Scientist: The target is a bacterial pentapeptide repeat-containing protein: MKRTILVFLSFWLSTIAWAFNQAHFDRLMQTKRCLECDLADMNLRNENLKGAVLVDSNLQRANLWDVDLQIAFLQRVNFQRAYLQGAKLMGADMRSASFQGADLRGANLENANLQGANFDGANLEKAQLTGALMLGAKLCNTVMPDGHVEYSGCILTGQ

The starting design is a 64-residue minibinder: MNPAGFTEAELELFDAIDRLLKRIVGARRSGIEPDPEDVRRLYALKEEFHDRALRIIEAERRAA

Predicted complex (target, then binder):
Amino acid sequence: MKRTILVFLSFWLSTIAWAFNQAHFDRLMQTKRCLECDLADMNLRNENLKGAVLVDSNLQRANLWDVDLQIAFLQRVNFQRAYLQGAKLMGADMRSASFQGADLRGANLENANLQGANFDGANLEKAQLTGALMLGAKLCNTVMPDGHVEYSGCILTGQ
Amino acid sequence: MNPAGFTEAELELFDAIDRLLKRIVGARRSGIEPDPEDVRRLYALKEEFHDRALRIIEAERRAA
């Protein structure tokens, strides 16, 4: 009896947690606006999120392959270890966003605002950066568009 | 594209930004240097639209 009740309660709690995570995803899909949302590990491959507002959101390890985020507002978004291959990010505002360990191969970042963004350990091979604003961006152990690894932005505390 | 919560005037601003961005990128892909005035306008319009989006974000935070 008590074990059966605990199993039902555990199932219901898991369903409620799933519903909250789904609510953030649904808000983004329905409104293109999700502030301070937890979207970690979500599958957003090929989604049309042009002009979306995602400020301060968590997109760690999200599948963003070929996502359309042109002209999106992505300030301080956490893209750590995200899959951004082929992502359309033209004109996006990504000031102070984190791309640590992210895969940006072939991404289009033309005319994006990347001031203060963190690219430590990121892969930008074949990415397009023409016209991007990069003042203050961190480039440590970063694969650059031409395939060379950039170390100029490494923190000097262990060099 | 219609970001939720934007007025008709804000949508026109968004559409202007989109067209200008495509013009600039299109010029570069054709081997043509973009008009510097177009680049200046792109950033100015993006800052105006960004300021509007921040007001929406602030209003939502106060309502929560």
């Amino acid at each position: 009896m008590k074990r059966t009740i605990l199993v039902f309660l555990s199932f219901w709690l898991s369903t409620i947690a799933w519903a909250f995570n789904q609510a953030h995803f649904d808000r983004l899909m329905q409104t293109k606006r999700c502030l301070e949302c937890d979207l970690a590990d979500m599958n957003l491959r090929n989604e049309n999120l042009k002009g979306a507002v995602l400020v301060d959101s968590n997109l760690q390890r999200a599948n963003l392959w070929d996502v359309d985020l042109q002209i999106a507002f992505l300030q301080r978004v956490n893209f750590q270890r995200a899959y951004l291959q082929g992502a359309k990010l033209m004109g996006a505002d990504m000031r102070s966003a984190s791309f640590q360990g992210a895969d940006l191969r072939g991404a289009n970042l033309e005319n994006a605002n990347l001031q203060g963004a963190n690219f430590d350990g990121a892969n930008l091979e074949k990415a397009q950066l023409t016209g991007a604003l990069m003042l203050g961006a961190k480039l440590c152990n970063t694969v650059m568009p031409d395939g060379h690894v950039e170390y100029s932005g490494c923190i000097l505390t262990g060099q | 594209m219609n970001p939720a919560g934007f007025t008709e005037a804000e949508l026109e601003l968004f559409d202007a930004i989109d067209r200008l961005l495509k013009r600039i990128v299109g010029a570069r892909r054709s081997g043509i240097e973009p008009d510097p005035e177009d680049v200046r306008r792109l950033y100015a319009l993006k800052e105006e639209f960004h300021d509007r989006a921040l007001r929406i974000i602030e209003a939502e935070r106060r309502a929560a």

Where do they meet?

Colleague: The binder lays two helices and its N-terminal loop across a surface made mostly of target loops. Helix 1 covers the target's Ile71, Met90 and Gly91, while helix 2 covers its Phe73, Val53 and Leu35. Salt bridges to the target's Arg33, Glu36, Lys50 and Asp56 flank these nonpolar contacts. Structures and outcomes alike are computed, and none comes from an assay.

Scientist: Do the binder substitutions Met1Asn and Ile17Val together weaken the interaction?

Colleague: No, it is predicted to tighten, and this variant becomes the current lead. Met1 rests on the target's Lys50, whereas Asn1 only grazes its Lys32. Val17 keeps isoleucine's contact with target Ile71, and binder Ala4 stops packing against target Thr31. These contacts don't explain the gain, and neither substitution can be credited alone.

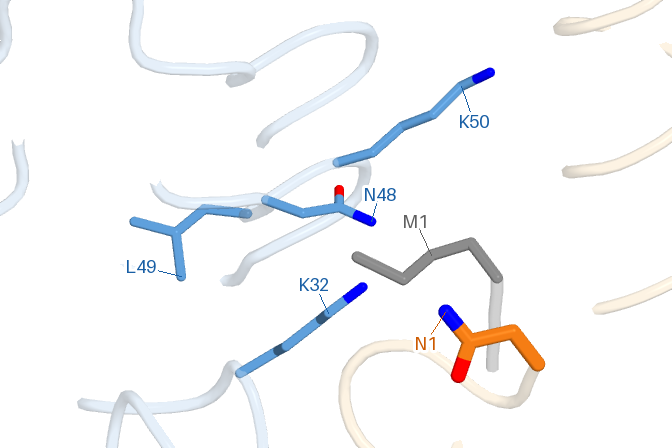
Met1Asn near target Lys32 and Lys50, with the old side chain gray, the new one orange and target residues blue. Throughout, dashed lines are the polar contacts of just the one model drawn; a bond that most other predictions lack is treated as absent in the text.

Scientist: Does a variant with Phe14Tyr and Glu37Ala bind more tightly than the current lead?

Colleague: No, about as tightly in the prediction, so neither is kept. Phe14, in helix 1, touches the target's Lys50 and Ile71, while Tyr14 keeps only Lys50. Position 37, in helix 2, has no lasting contact either way. Binder Arg61 also loses its salt bridge to target Asp56, at no evident net cost.

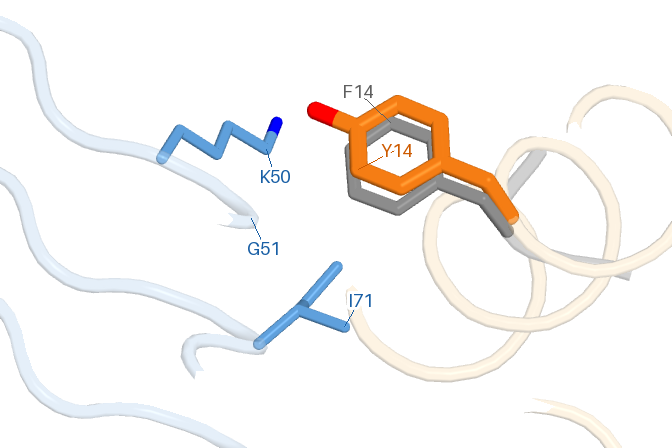
Phe14Tyr beside target Lys50, Gly51 and Ile71.

Scientist: Following Val17Asp, how does the binder compare with the current lead?

Colleague: It is predicted to bind far worse. Val17 sits in helix 1 against the target's Ile71, and with aspartate the binder has no reliable placement. Isoleucine and valine both make this nonpolar contact, so burying a charge is the likely problem.

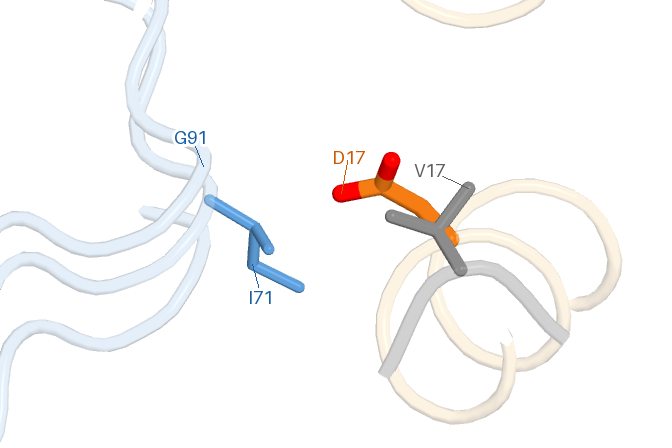
Val17Asp near target Ile71 and Gly91.

Scientist: Rank Lys46Leu against the current lead: which binds more strongly?

Colleague: The current lead, by a wide predicted margin. From helix 2, Lys46 lies against the target's Gly91 and hydrogen-bonds to the backbone of its Asn111. The variant's position is uncertain, but a branched, nonpolar side chain may fit poorly against that polar backbone.

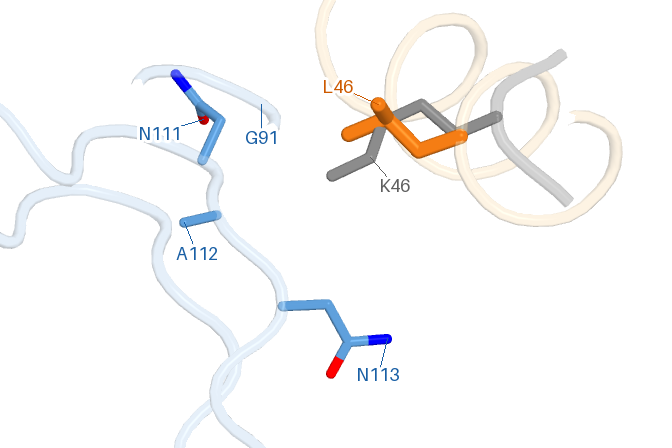
Lys46Leu beside target Gly91 and Asn111.

Scientist: Any binding benefit from Val25Arg?

Colleague: None, it's a large predicted liability. In the current lead, Val25 of helix 1 rests against the target's Glu110. Arginine could in principle pair with that glutamate, yet no convincing complex emerges. Perhaps there is room only for a compact side chain.

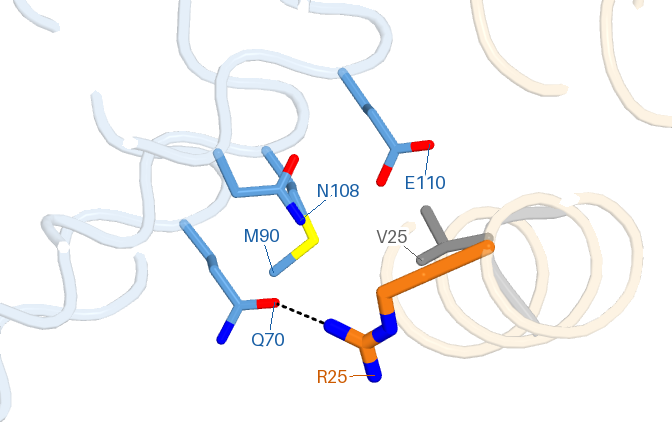
Val25Arg near target Met90, Asn108 and Glu110.

Scientist: Compare Phe14Tyr alone with the current lead: which binds more tightly?

Colleague: Neither; they look equivalent as modelled, and Phe14 stays. This time tyrosine keeps the target's Ile71 and gives up its Lys50. Either aromatic ring seems to serve, with no apparent gain from the hydroxyl.

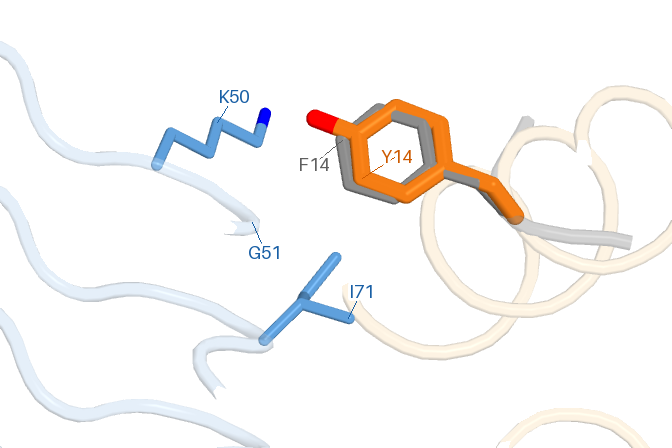
Phe14Tyr with target Lys50, Gly51 and Ile71.

Scientist: Does Phe6Tyr weaken the interaction?

Colleague: No, the predicted interaction is essentially unaffected, and the current lead stands. Phe6, in the N-terminal loop, leans on the target's Phe73. Tyr6 instead hydrogen-bonds to the backbone of target Gly51, which may offset the lost ring contact.

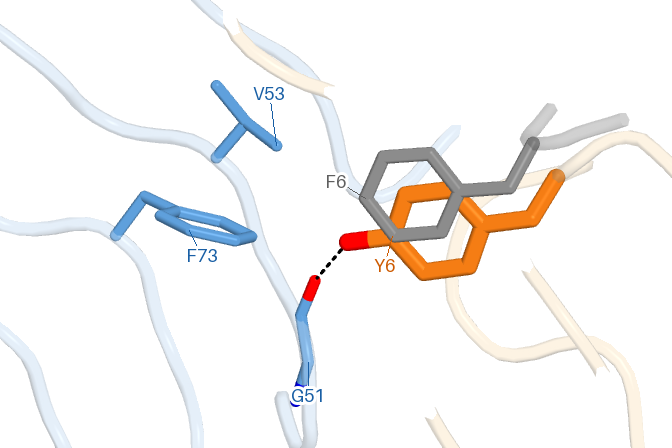
Phe6Tyr near target Gly51, Val53 and Phe73.

Scientist: Does the variant with Pro3Leu and Ile57Met bind more tightly than the current lead?

Colleague: No, it is expected to bind less tightly. Pro3 in the loop sits against the target's Gly51, and Ile57 in helix 2 against its Leu35 and Val53. The new contacts are unresolved. Losing proline's rigidity or isoleucine's branched shape could matter, but the two can't be separated here.

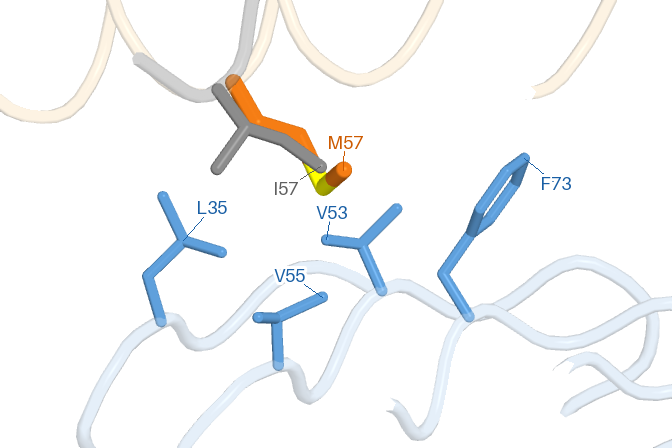
Ile57Met near target Leu35, Val53 and Val55.

Scientist: How does binding compare following Ala4Asp?

Colleague: It is computed to be far worse than for the current lead. Ala4 holds the binder's loop close, with backbone hydrogen bonds to the target's Thr31 and Arg33 and packing against its Arg33 and Val53. The variant can't be placed with confidence. Despite the nearby arginine, this snug spot probably can't accommodate a larger, charged group.

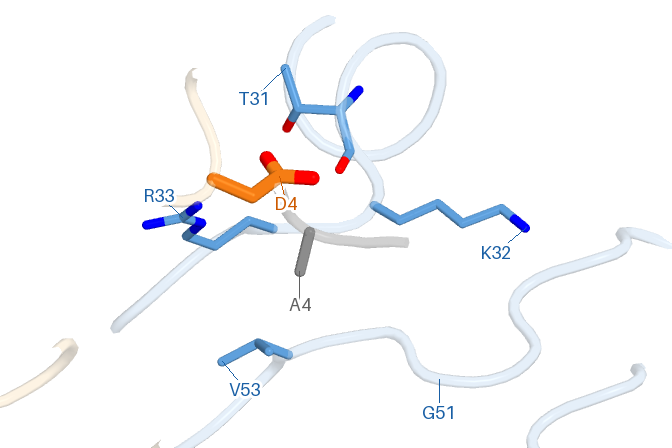
Ala4Asp laid onto the earlier design's pose, near target Thr31, Arg33 and Val53.

Scientist: Rank Phe6Gln plus Arg28Val against the current lead.

Colleague: The current lead is predicted to bind far more strongly. Phe6 offers a ring to the target's Phe73. Arg28, in helix 1, forms a salt bridge with target Glu110, hydrogen-bonds to Asn111 and touches Thr130. Glutamine lacks the ring and valine the charge and reach, so either could explain why no dependable arrangement appears.

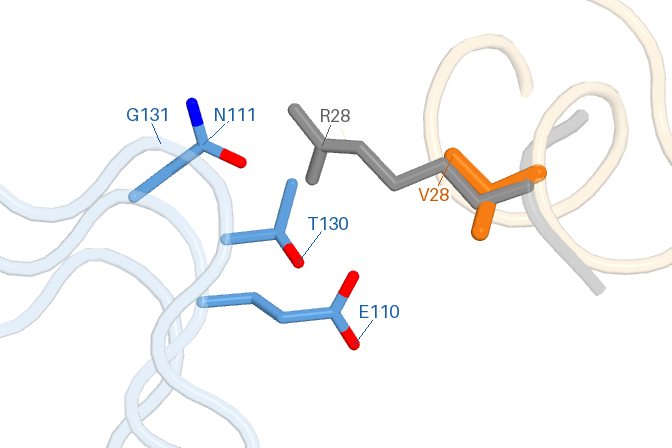
Arg28Val laid onto the earlier design's pose, near target Glu110, Asn111 and Thr130.

Scientist: Any binding benefit from Lys46Ser?

Colleague: Yes, a large predicted benefit, and this becomes the current lead. Serine gives up lysine's hydrogen bond to the target's Asn111 and only brushes its Gly91. One helical turn away, binder His50 trades a hydrogen bond to target Gln75 for bonds to the backbone of Ile71 and Ala72, plus packing against Ile71. Since leucine fares badly at position 46, removing the charge isn't enough. A small polar residue may let helix 2 settle more closely.

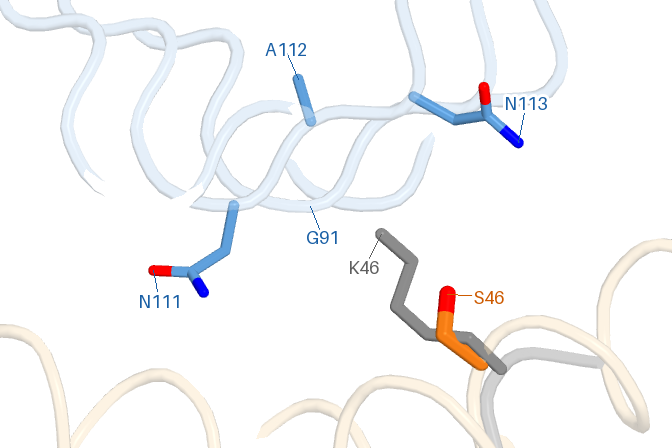
Lys46Ser beside target Gly91 and Asn111.

Scientist: Compare Phe49Val with the current lead: which binds more tightly?

Colleague: The current lead does, by far, in the prediction. Phe49 reaches from helix 2 to both Ile71 and Phe73 of the target. Valine is probably too short to span this central hydrophobic patch, and the variant finds no well-defined position.

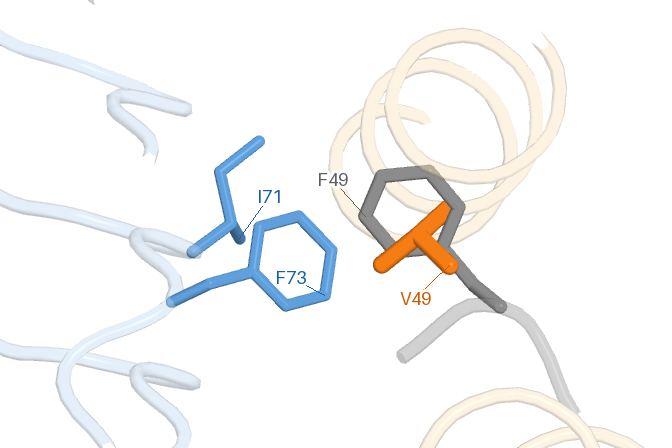
Phe49Val near target Ile71 and Phe73.

Scientist: Does Arg28Asn weaken the interaction?

Colleague: Yes, the predicted interaction weakens greatly, leaving the binder's placement uncertain. Asparagine can form hydrogen bonds, but it is neutral and likely too short to replace arginine's links to the target's Glu110, Asn111 and Thr130. Here the cost belongs to position 28 alone.

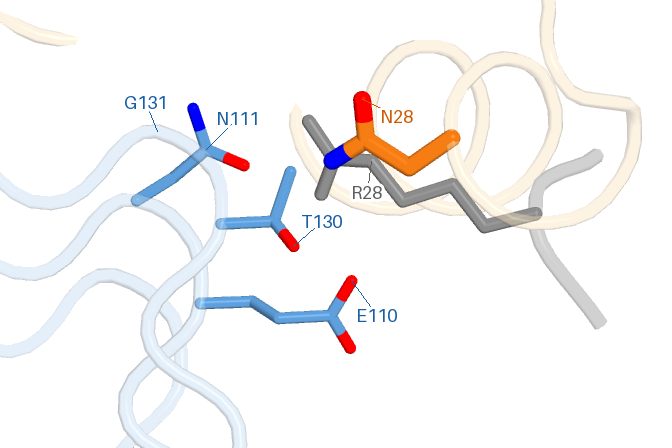
Arg28Asn near target Glu110, Asn111 and Thr130.

Scientist: Does the Asp51Glu variant bind more tightly than the current lead?

Colleague: No, just as tightly as modelled, so Asp51 stays. In helix 2, it pairs with the target's Arg95 but lies near the like charge of target Asp93. Glutamate keeps the salt bridge and avoids that neighbour, which suggests the repulsion costs little.

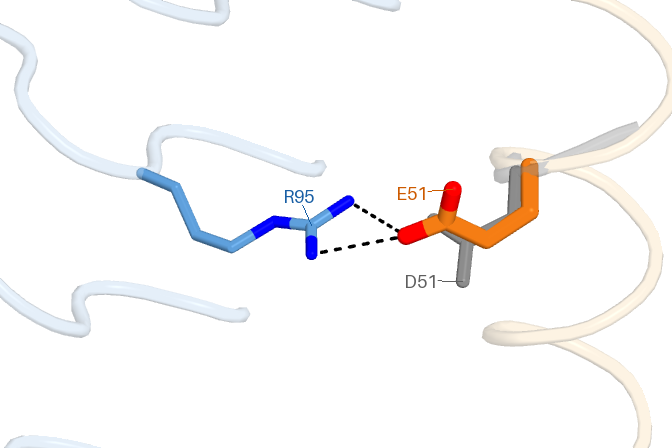
Asp51Glu beside target Arg95.

Scientist: Following Arg61Trp, how does the binder compare?

Colleague: It is expected to bind far worse than the current lead. Near the end of helix 2, Arg61 lies along the target's Leu35 and Glu36 and pairs with the glutamate's charge. Tryptophan yields no trustworthy complex, plausibly because it replaces a flexible, charged side chain with rigid bulk.

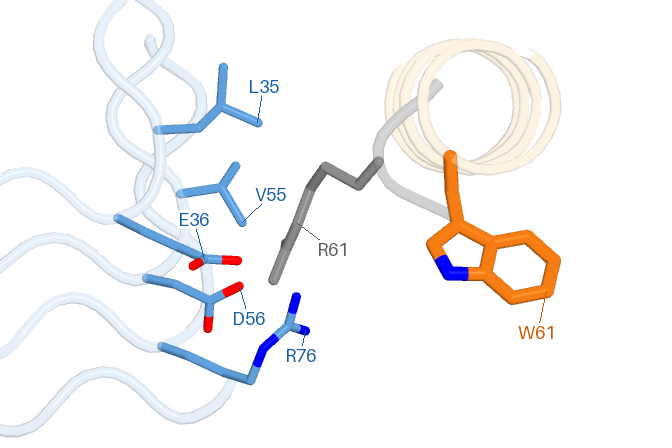
Arg61Trp laid onto the earlier design's pose, near target Leu35, Glu36 and Asp56.

Scientist: Rank Pro3Trp with Phe14Tyr against the current lead.

Colleague: The current lead is much stronger in the prediction. Trp3 loses proline's contact with the target's Gly51, and Tyr14 keeps target Ile71 but not Lys50. Binder Asn2 now touches target Lys32, and binder Asp51 no longer lies near target Asp93. However, binder His50 loses its packing against target Ile71 and its bond to Ala72. Phe14Tyr is neutral in an earlier lead, so suspicion falls on Pro3Trp, though no variant isolates it.

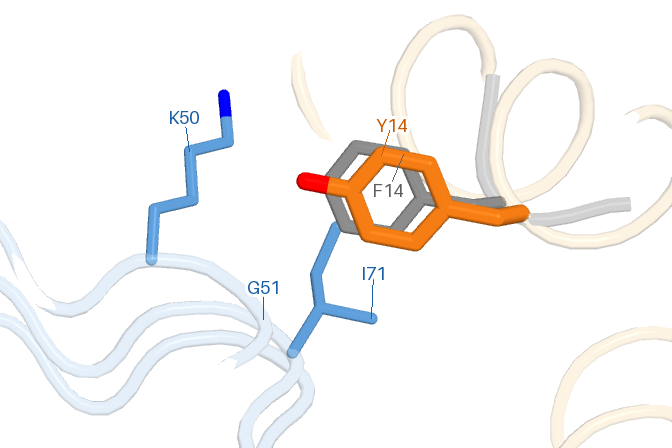
Phe14Tyr near target Lys50, Gly51 and Ile71.

Scientist: Any binding benefit from Arg28Met?

Colleague: None. It's a severe predicted liability, with no clear bound arrangement. Methionine has much of arginine's length but can't reproduce its salt bridge to the target's Glu110 or donate a hydrogen bond to its Asn111. Taken with asparagine, this suggests that neither length nor polarity alone suffices.

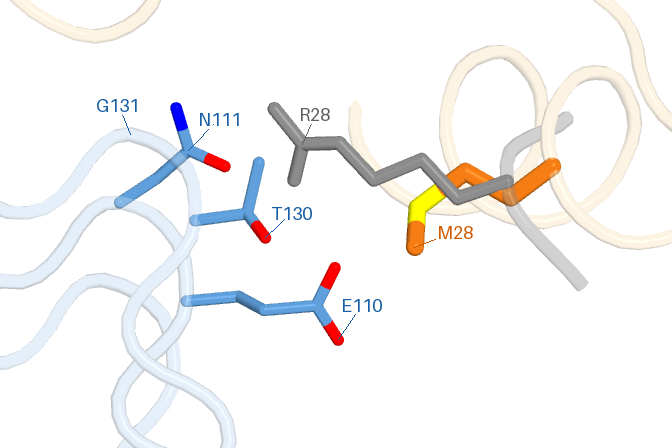
Arg28Met laid onto the earlier design's pose, near target Glu110, Asn111 and Thr130.

Scientist: Compare Ile56Arg with the current lead: which binds more tightly?

Colleague: The Ile56Arg variant is predicted to, and it becomes the current lead. Ile56, in helix 2, has no consistent target contact, while Arg56 sits near the target's Arg33. Like charges ordinarily repel, so the contacts don't explain this gain.

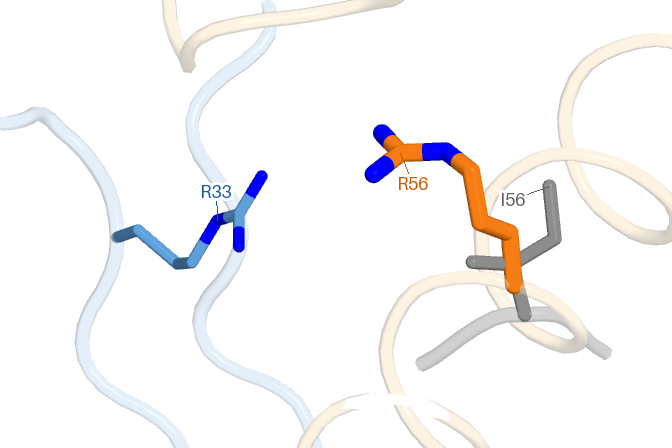
Ile56Arg near target Arg33.

Scientist: Which design ranks best overall?

Colleague: The one carrying Met1Asn, Ile17Val, Lys46Ser and Ile56Arg. Its interface is confidently modelled, and it is predicted to bind far better than the start: NNPAGFTEAELELFDAVDRLLKRIVGARRSGIEPDPEDVRRLYALSEEFHDRALRRIEAERRAA

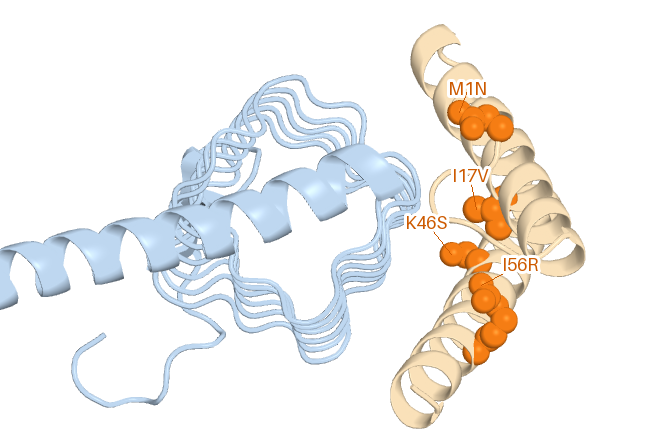
The whole final complex, with the target pale blue, the binder pale orange and the side chains that differ from the start as orange spheres.

Scientist: What does this target want from a binder?

Colleague: The predictions favor nonpolar cover for the target's Ile71 and Phe73. On the binder, that means phenylalanine at 49, a branched hydrophobic residue at 17, and phenylalanine or tyrosine at 6 and 14. They favor a small serine at 46, with His50 reaching the target's backbone. Toward the edges, they favor binder Arg28 and Arg61 opposite target Glu110 and Glu36, along with Arg56 for reasons that remain unclear.

They disfavor aspartate at binder positions 4 and 17, arginine in place of the compact Val25, leucine at 46, valine at 49, and the neutral replacements tried at 28 and 61. Pro3 and Ile57 also look worth keeping, although that evidence comes only from paired substitutions.